Side-chain changes at a nanobody interface with a flavoprotein-like domain

The target is a fumarate reductase/succinate dehydrogenase flavoprotein-like C-terminal domain-containing protein from the Patescibacteria group, possibly a single domain of it: MIRQQLQKLMWEKVGIVRRRRYLKEALKQIKKWEKQKVEDMELRNMLLVSRLIVESALKRKKSLGCHYVL

The starting binder is a 120-residue nanobody: EVQLAESGGGLVEPGGSLRLSCAASGRFPGLLGMGWGRQAPGKQRELVATITKDGSTGYVDSVKGRFTISRDNAKNTVYLQMNSLKPEDTAVYYCNALGFLSPNRLELSWGQGTQVTVSS

Here is the predicted structure of the unmutated complex.
């Protein structure tokens, strides 16, 4: 269930879309799933990797400060 | 399918450095990111670092400031520079890749691992 929902979320909000709003929504939902008891270790790893990817994408847009702040 | 080949593991003294490499081959058209995980004896596999296809990086707290992930897009190779190594960093280090093999198939793929031992 969570695995299928993660696939859909990553495809729709992360894989082909660069909008910050969608990335923030994805991040919230992934964190919500991570708080649940997930006994499937591979799914737990997928959730954590997915969160790091989304956080990195959000941080990169902010850390392009020479392009945004300057 | 994607194949991941790690190299660069070894024995190093505390405070030392190692650089791991992960060569990716095969098809991964929907790649979202690559990274590294590790598994110490008797422990669960934990993630270490991730780099997205556009070059953004992320780290778990235990390695921030000591480990650096980078990528050479021309070689499809990802690197993990590990500095200030501690005995607690001893583990098998696995390269990973997260992405879509097809529109409805998100996959986290792992390599075979390379041993890093930090011992006095």

Residues are numbered sequentially along each chain, without an antibody scheme. The site is mostly helical. The binder's CDR3 covers target L6, Q7, M10, W11, M46 and V49, its CDR2 meets target L52, I53, S56 and R60, and its framework rests against target M41, N45, L48 and V49. All structures and binding changes here are computed, and none is measured. Each candidate is made from and compared with the baseline, the best design so far.

The first candidate combines G33→R in CDR1 with L98→V in CDR3, and predicted binding is greatly weakened. In the baseline, G33 grazes target I53, while L98 lies against target V49, S50 and I53. The candidate cannot be placed reliably on the target, so crowding by arginine and lost reach with valine are only possible explanations.

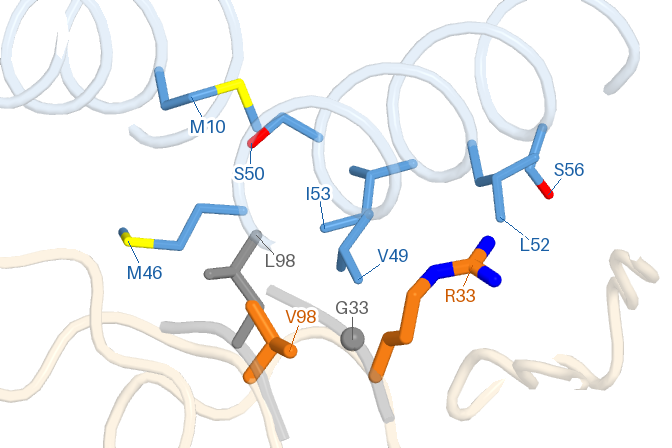
G33→R and L98→V near target V49, S50 and I53, with old side chains gray, new ones orange and target residues blue. In every panel, a dashed line is a polar contact in that particular model; the discussion ignores those that don't recur across predictions.

According to the model, F100→W with L108→P, both in CDR3, likely diminishes binding. Tryptophan keeps the contacts with target M10 and W11 and adds Q7, but proline trades target N45, M46 and V49 for E42. Binder S56 and L98 also lose contacts. Uncovering the hydrophobic patch may be costly, though neither substitution is isolated.

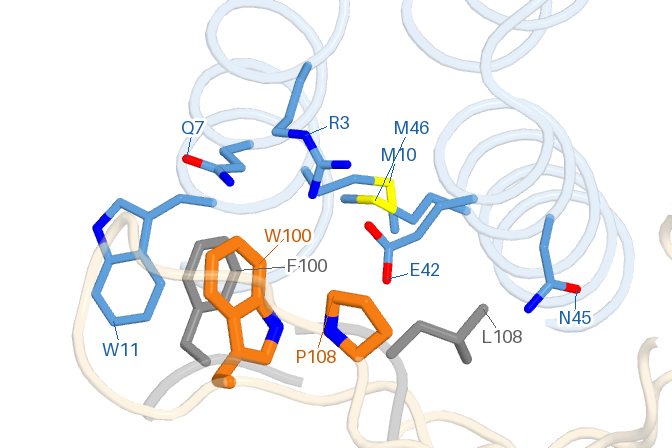
F100→W and L108→P beside target M10, W11, E42 and M46.

The candidate with L98→S and L108→Y appears, by prediction, to have lower affinity than the baseline. Tyrosine still covers target M46 and V49, and hydrogen-bonds to target S50 and the M46 backbone. Serine, however, scarcely reaches target V49 and I53, and several contacts elsewhere disappear. The new bonds may not repay the lost hydrophobic packing.

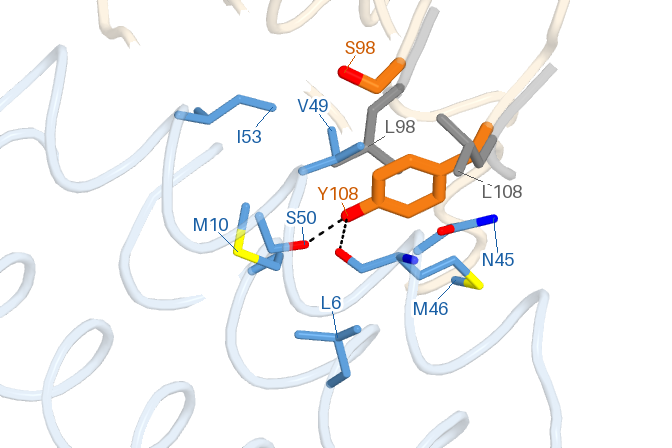
L98→S and L108→Y beside target M46, V49, S50 and I53.

Against the target, L32→R in CDR1 with F100→V is predicted to make a worse binder. L32 only brushes the surface, whereas arginine hydrogen-bonds to the backbone of target V14, contacts G15 and approaches the like-charged R18. Valine still meets target M10 and W11. Charge repulsion, loss of the aromatic ring, or both could be responsible.

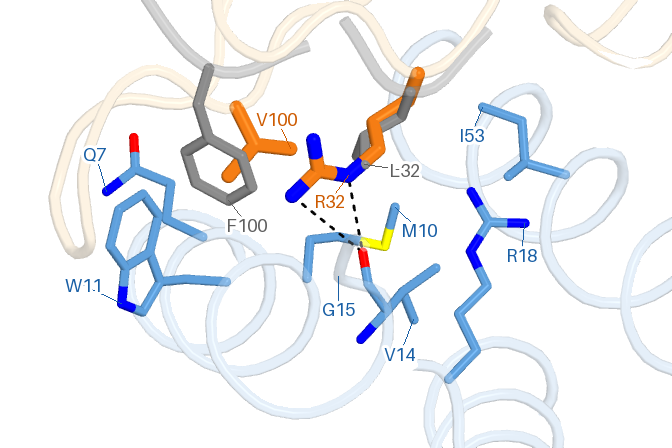
L32→R and F100→V with target M10, W11, V14, G15 and R18.

After R105→T in CDR3, computed affinity is about the same, and the baseline stands. Either side chain only skims target Q7, suggesting that this position contributes little.

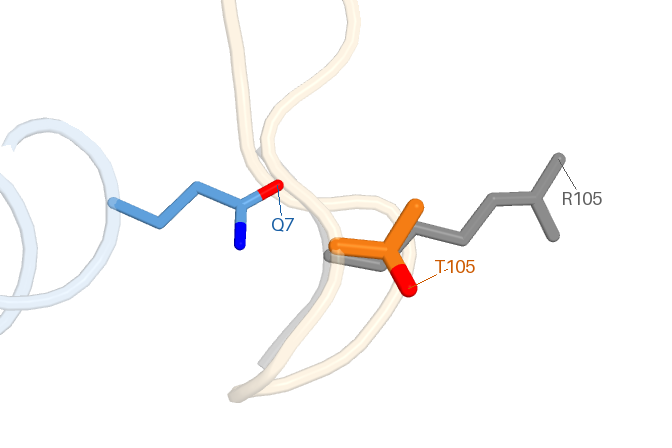
R105→T next to target Q7.

For T57→V in CDR2, predicted binding is essentially unchanged, so threonine stays. The hydrogen bond to target S56 comes from the binder's backbone and survives replacement of the side-chain hydroxyl with a methyl group.

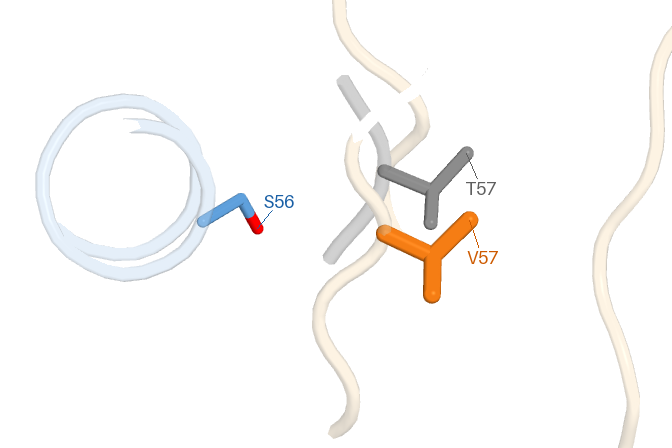
T57→V next to target S56.

The model indicates that L106→A in CDR3 likely reduces binding. Leucine nestles among target L6, Q7, M10 and M46, while alanine retains only the packing and backbone hydrogen bond with Q7. Binder N104 exchanges its own bond to target Q7 for contact with K8 and W11, which apparently cannot replace the leucine's hydrophobic burial.

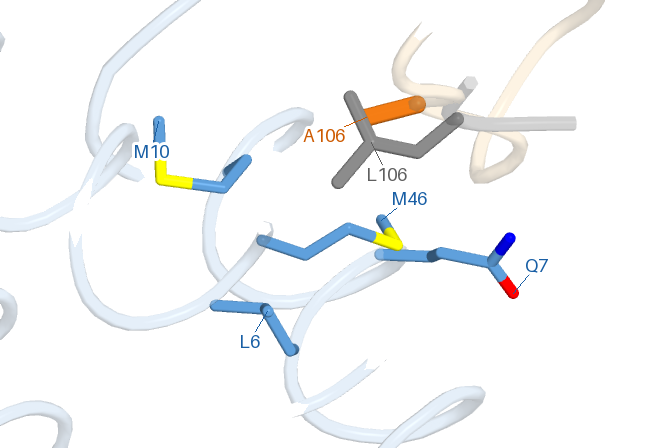
L106→A among target L6, Q7, M10 and M46.

The F100→R candidate's modelled affinity is lower than the baseline's. Arginine hydrogen-bonds to the backbone of target M10 and lies along W11 and G15, but no longer packs against M10. This methionine and tryptophan surface probably suits a phenyl ring better than a flexible, charged chain.

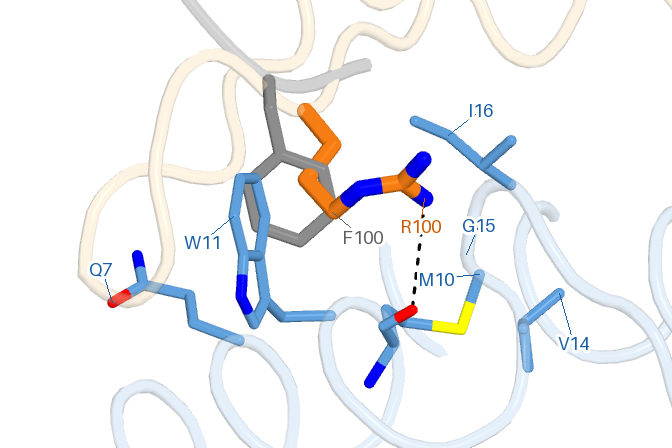
F100→R with target M10, W11 and G15.

Y59→L in CDR2 makes for a roughly unchanged binder in the prediction and is not retained. Tyrosine's contact with target L52 is marginal, and leucine finds no consistent partner. Binder S56 loses its hydrogen bond to the backbone of target S56 at no evident cost.

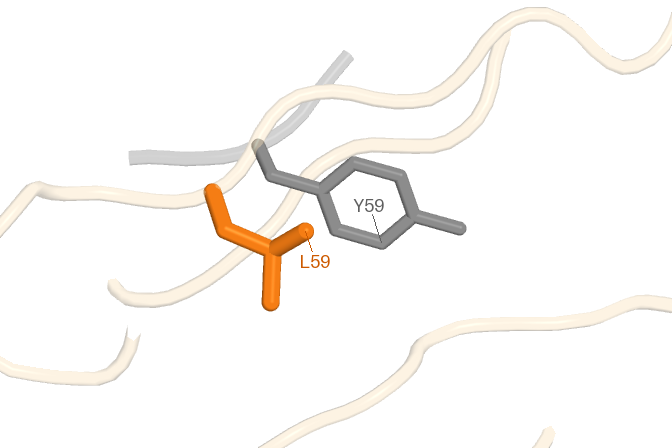
Y59→L, with no target residue close enough to draw.

After G55→R, also in CDR2, expected affinity is about the same, and glycine stays. Glycine lies at the edge of target R60, while arginine makes no lasting contact and presumably faces solvent. Binder T52 and S56 each give up an interaction without apparent penalty.

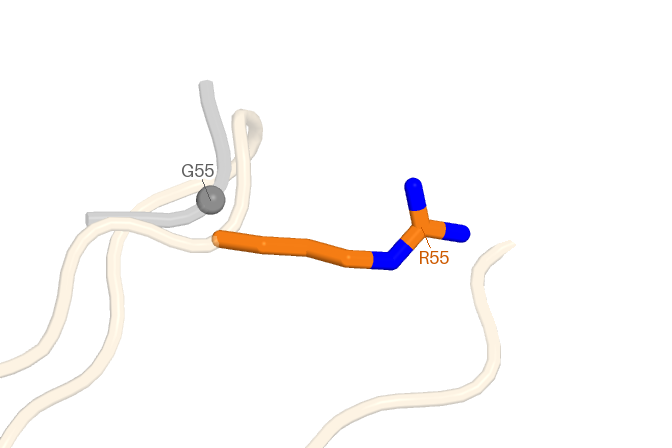
G55→R, with no target residue within drawing range.

For T50→W in CDR2 with L106→R, predicted binding is severely weakened. T50 originally rests on target L52, and L106 occupies the largely nonpolar patch around target M10 and M46. No dependable complex emerges. Excess bulk or a buried charge could each be disruptive, but there are no new contacts to distinguish them.

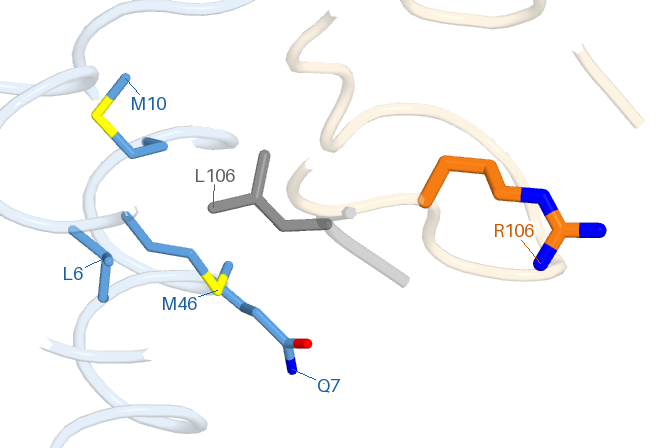
L106→R laid onto the baseline's pose, with target L6, Q7, M10 and M46.

From what the model says, P103→Y with L108→W, both in CDR3, likely diminishes binding. Tyrosine touches target W11 as proline does. Tryptophan keeps leucine's partners and adds packing and a hydrogen bond to the backbone of target E42, while binder E107 gains a salt bridge with target R3. However, binder L98 exchanges target I53 for M46, and binder S56 loses contacts. The larger residues may shift the fit unfavorably.

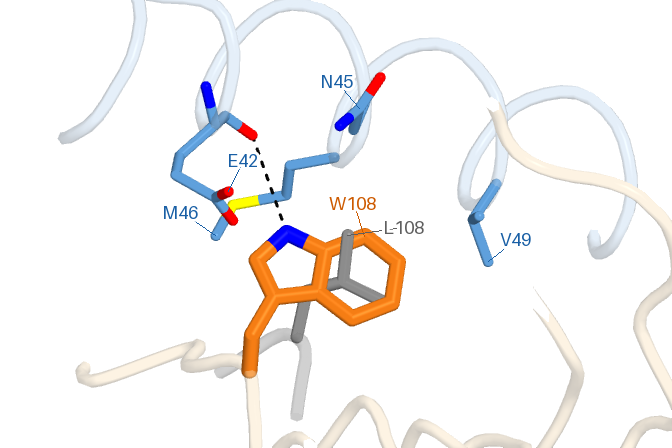
L108→W with target E42, N45, M46 and V49.

The candidate with S56→G in CDR2 and N104→Y in CDR3 has higher predicted affinity than the baseline. N104 offers only a backbone hydrogen bond to target Q7, whereas tyrosine spreads over target K8, W11 and E12 and hydrogen-bonds to E12. Glycine largely releases target S56 and R60, and binder T57 loses its hydrogen bond. Tyrosine's added surface is a plausible explanation, but the two effects are not separated. Both substitutions enter the baseline.

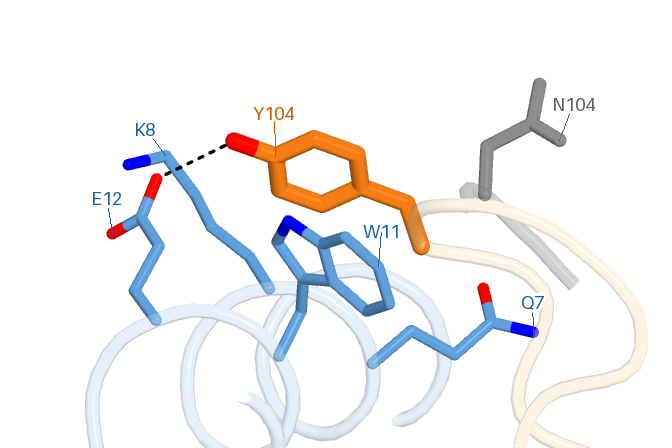
N104→Y with target Q7, K8, W11 and E12.

Against the target, T52→S with D54→A, both in CDR2, makes for a better binder in the model. Serine loosens threonine's contact with target I53. Alanine replaces a backbone hydrogen bond to target R60 with packing against target L70. Smaller side chains and the removal of a charge may let this loop settle against the target's nonpolar tail. The pair is carried forward.

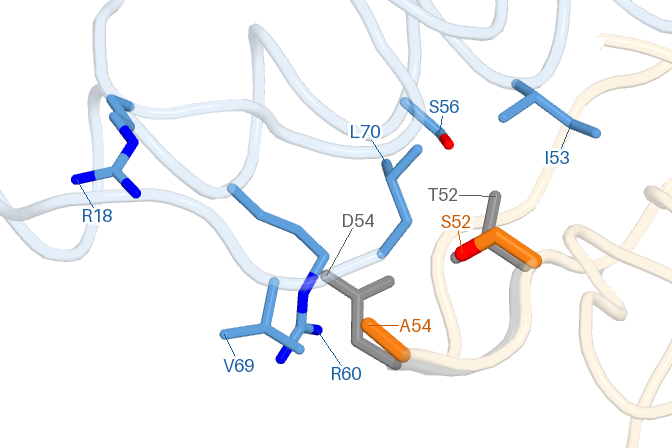
T52→S and D54→A with target I53, R60, V69 and L70.

After L32→V and Y104→F, predicted affinity is lower. Valine makes firmer contact with target I53 than leucine does. Phenylalanine still covers target K8, W11 and E12 but lacks the hydroxyl that bonds to E12. A backbone bond to target Q7 appears at binder position 104 and disappears at 106. The hydroxyl may matter, although the accompanying substitution leaves this uncertain.

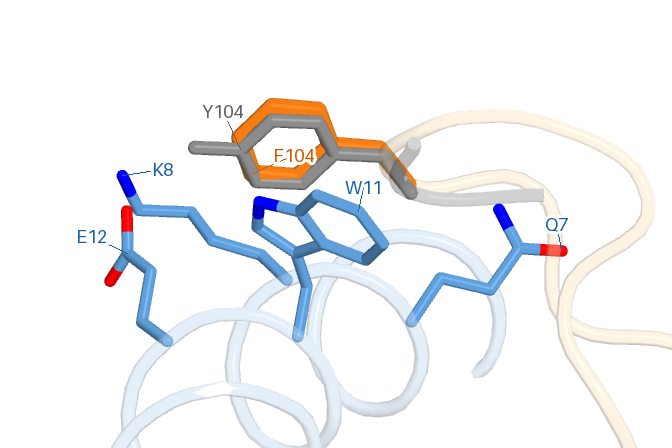
Y104→F with target Q7, K8, W11 and E12.

For L98→F, predicted binding is improved, and the substitution is kept. Leucine in this baseline contacts target V49 and I53, and phenylalanine extends that footprint to M46 and S50. Fuller coverage of the helix seems to outweigh the loss of binder L106's backbone bond to target Q7 and of binder W110's contact with target N45.

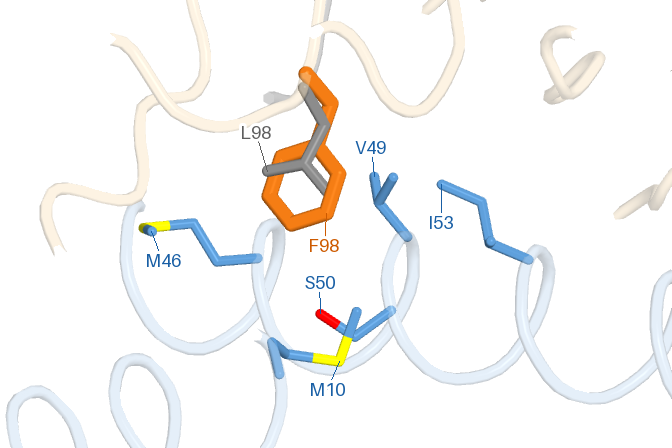
L98→F with target M46, V49, S50 and I53.

The best design overall carries T52→S, D54→A, S56→G, L98→F and N104→Y. Its interface is modelled with confidence, and it is predicted to bind far better than the starting nanobody.

Its sequence is: EVQLAESGGGLVEPGGSLRLSCAASGRFPGLLGMGWGRQAPGKQRELVATISKAGGTGYVDSVKGRFTISRDNAKNTVYLQMNSLKPEDTAVYYCNAFGFLSPYRLELSWGQGTQVTVSS

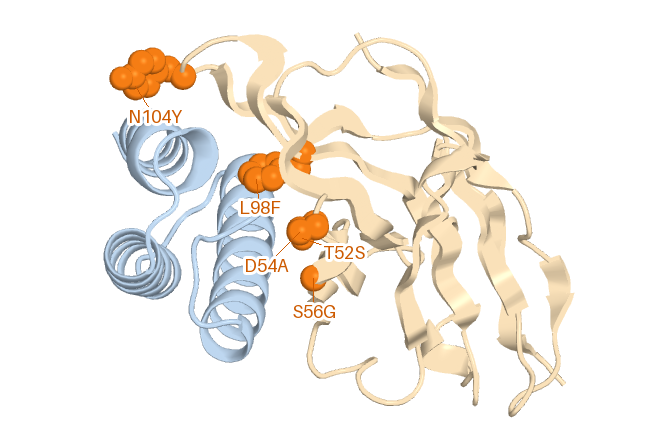
The final complex, with the target pale blue, the binder pale orange and side chains that differ from the start as orange spheres.

The predictions favor a binder whose CDR3 covers the target's hydrophobic helical surface: F98 over target M46, V49 and I53, F100 on target M10 and W11, L106 among target L6, M10 and M46, and L108 beside target N45 and M46. At the edges, they favor Y104, bonding to target E12, and small CDR2 residues, with A54 against target V69 and L70, though these preferences rest on paired substitutions. Binder Q44, L47, T50 and P103 supply further packing, while positions 55, 57, 59 and 105 tolerate the substitutions tried.

The predictions argue most directly against shortening L106 or placing arginine at position 100. Paired substitutions also caution against shrinking position 98, putting proline or a large aromatic at 108, tryptophan at 50, or arginine at 32, 33 or 106. On this target, the model tends to prefer well-fitted nonpolar side chains to hydrogen bonds gained at their expense.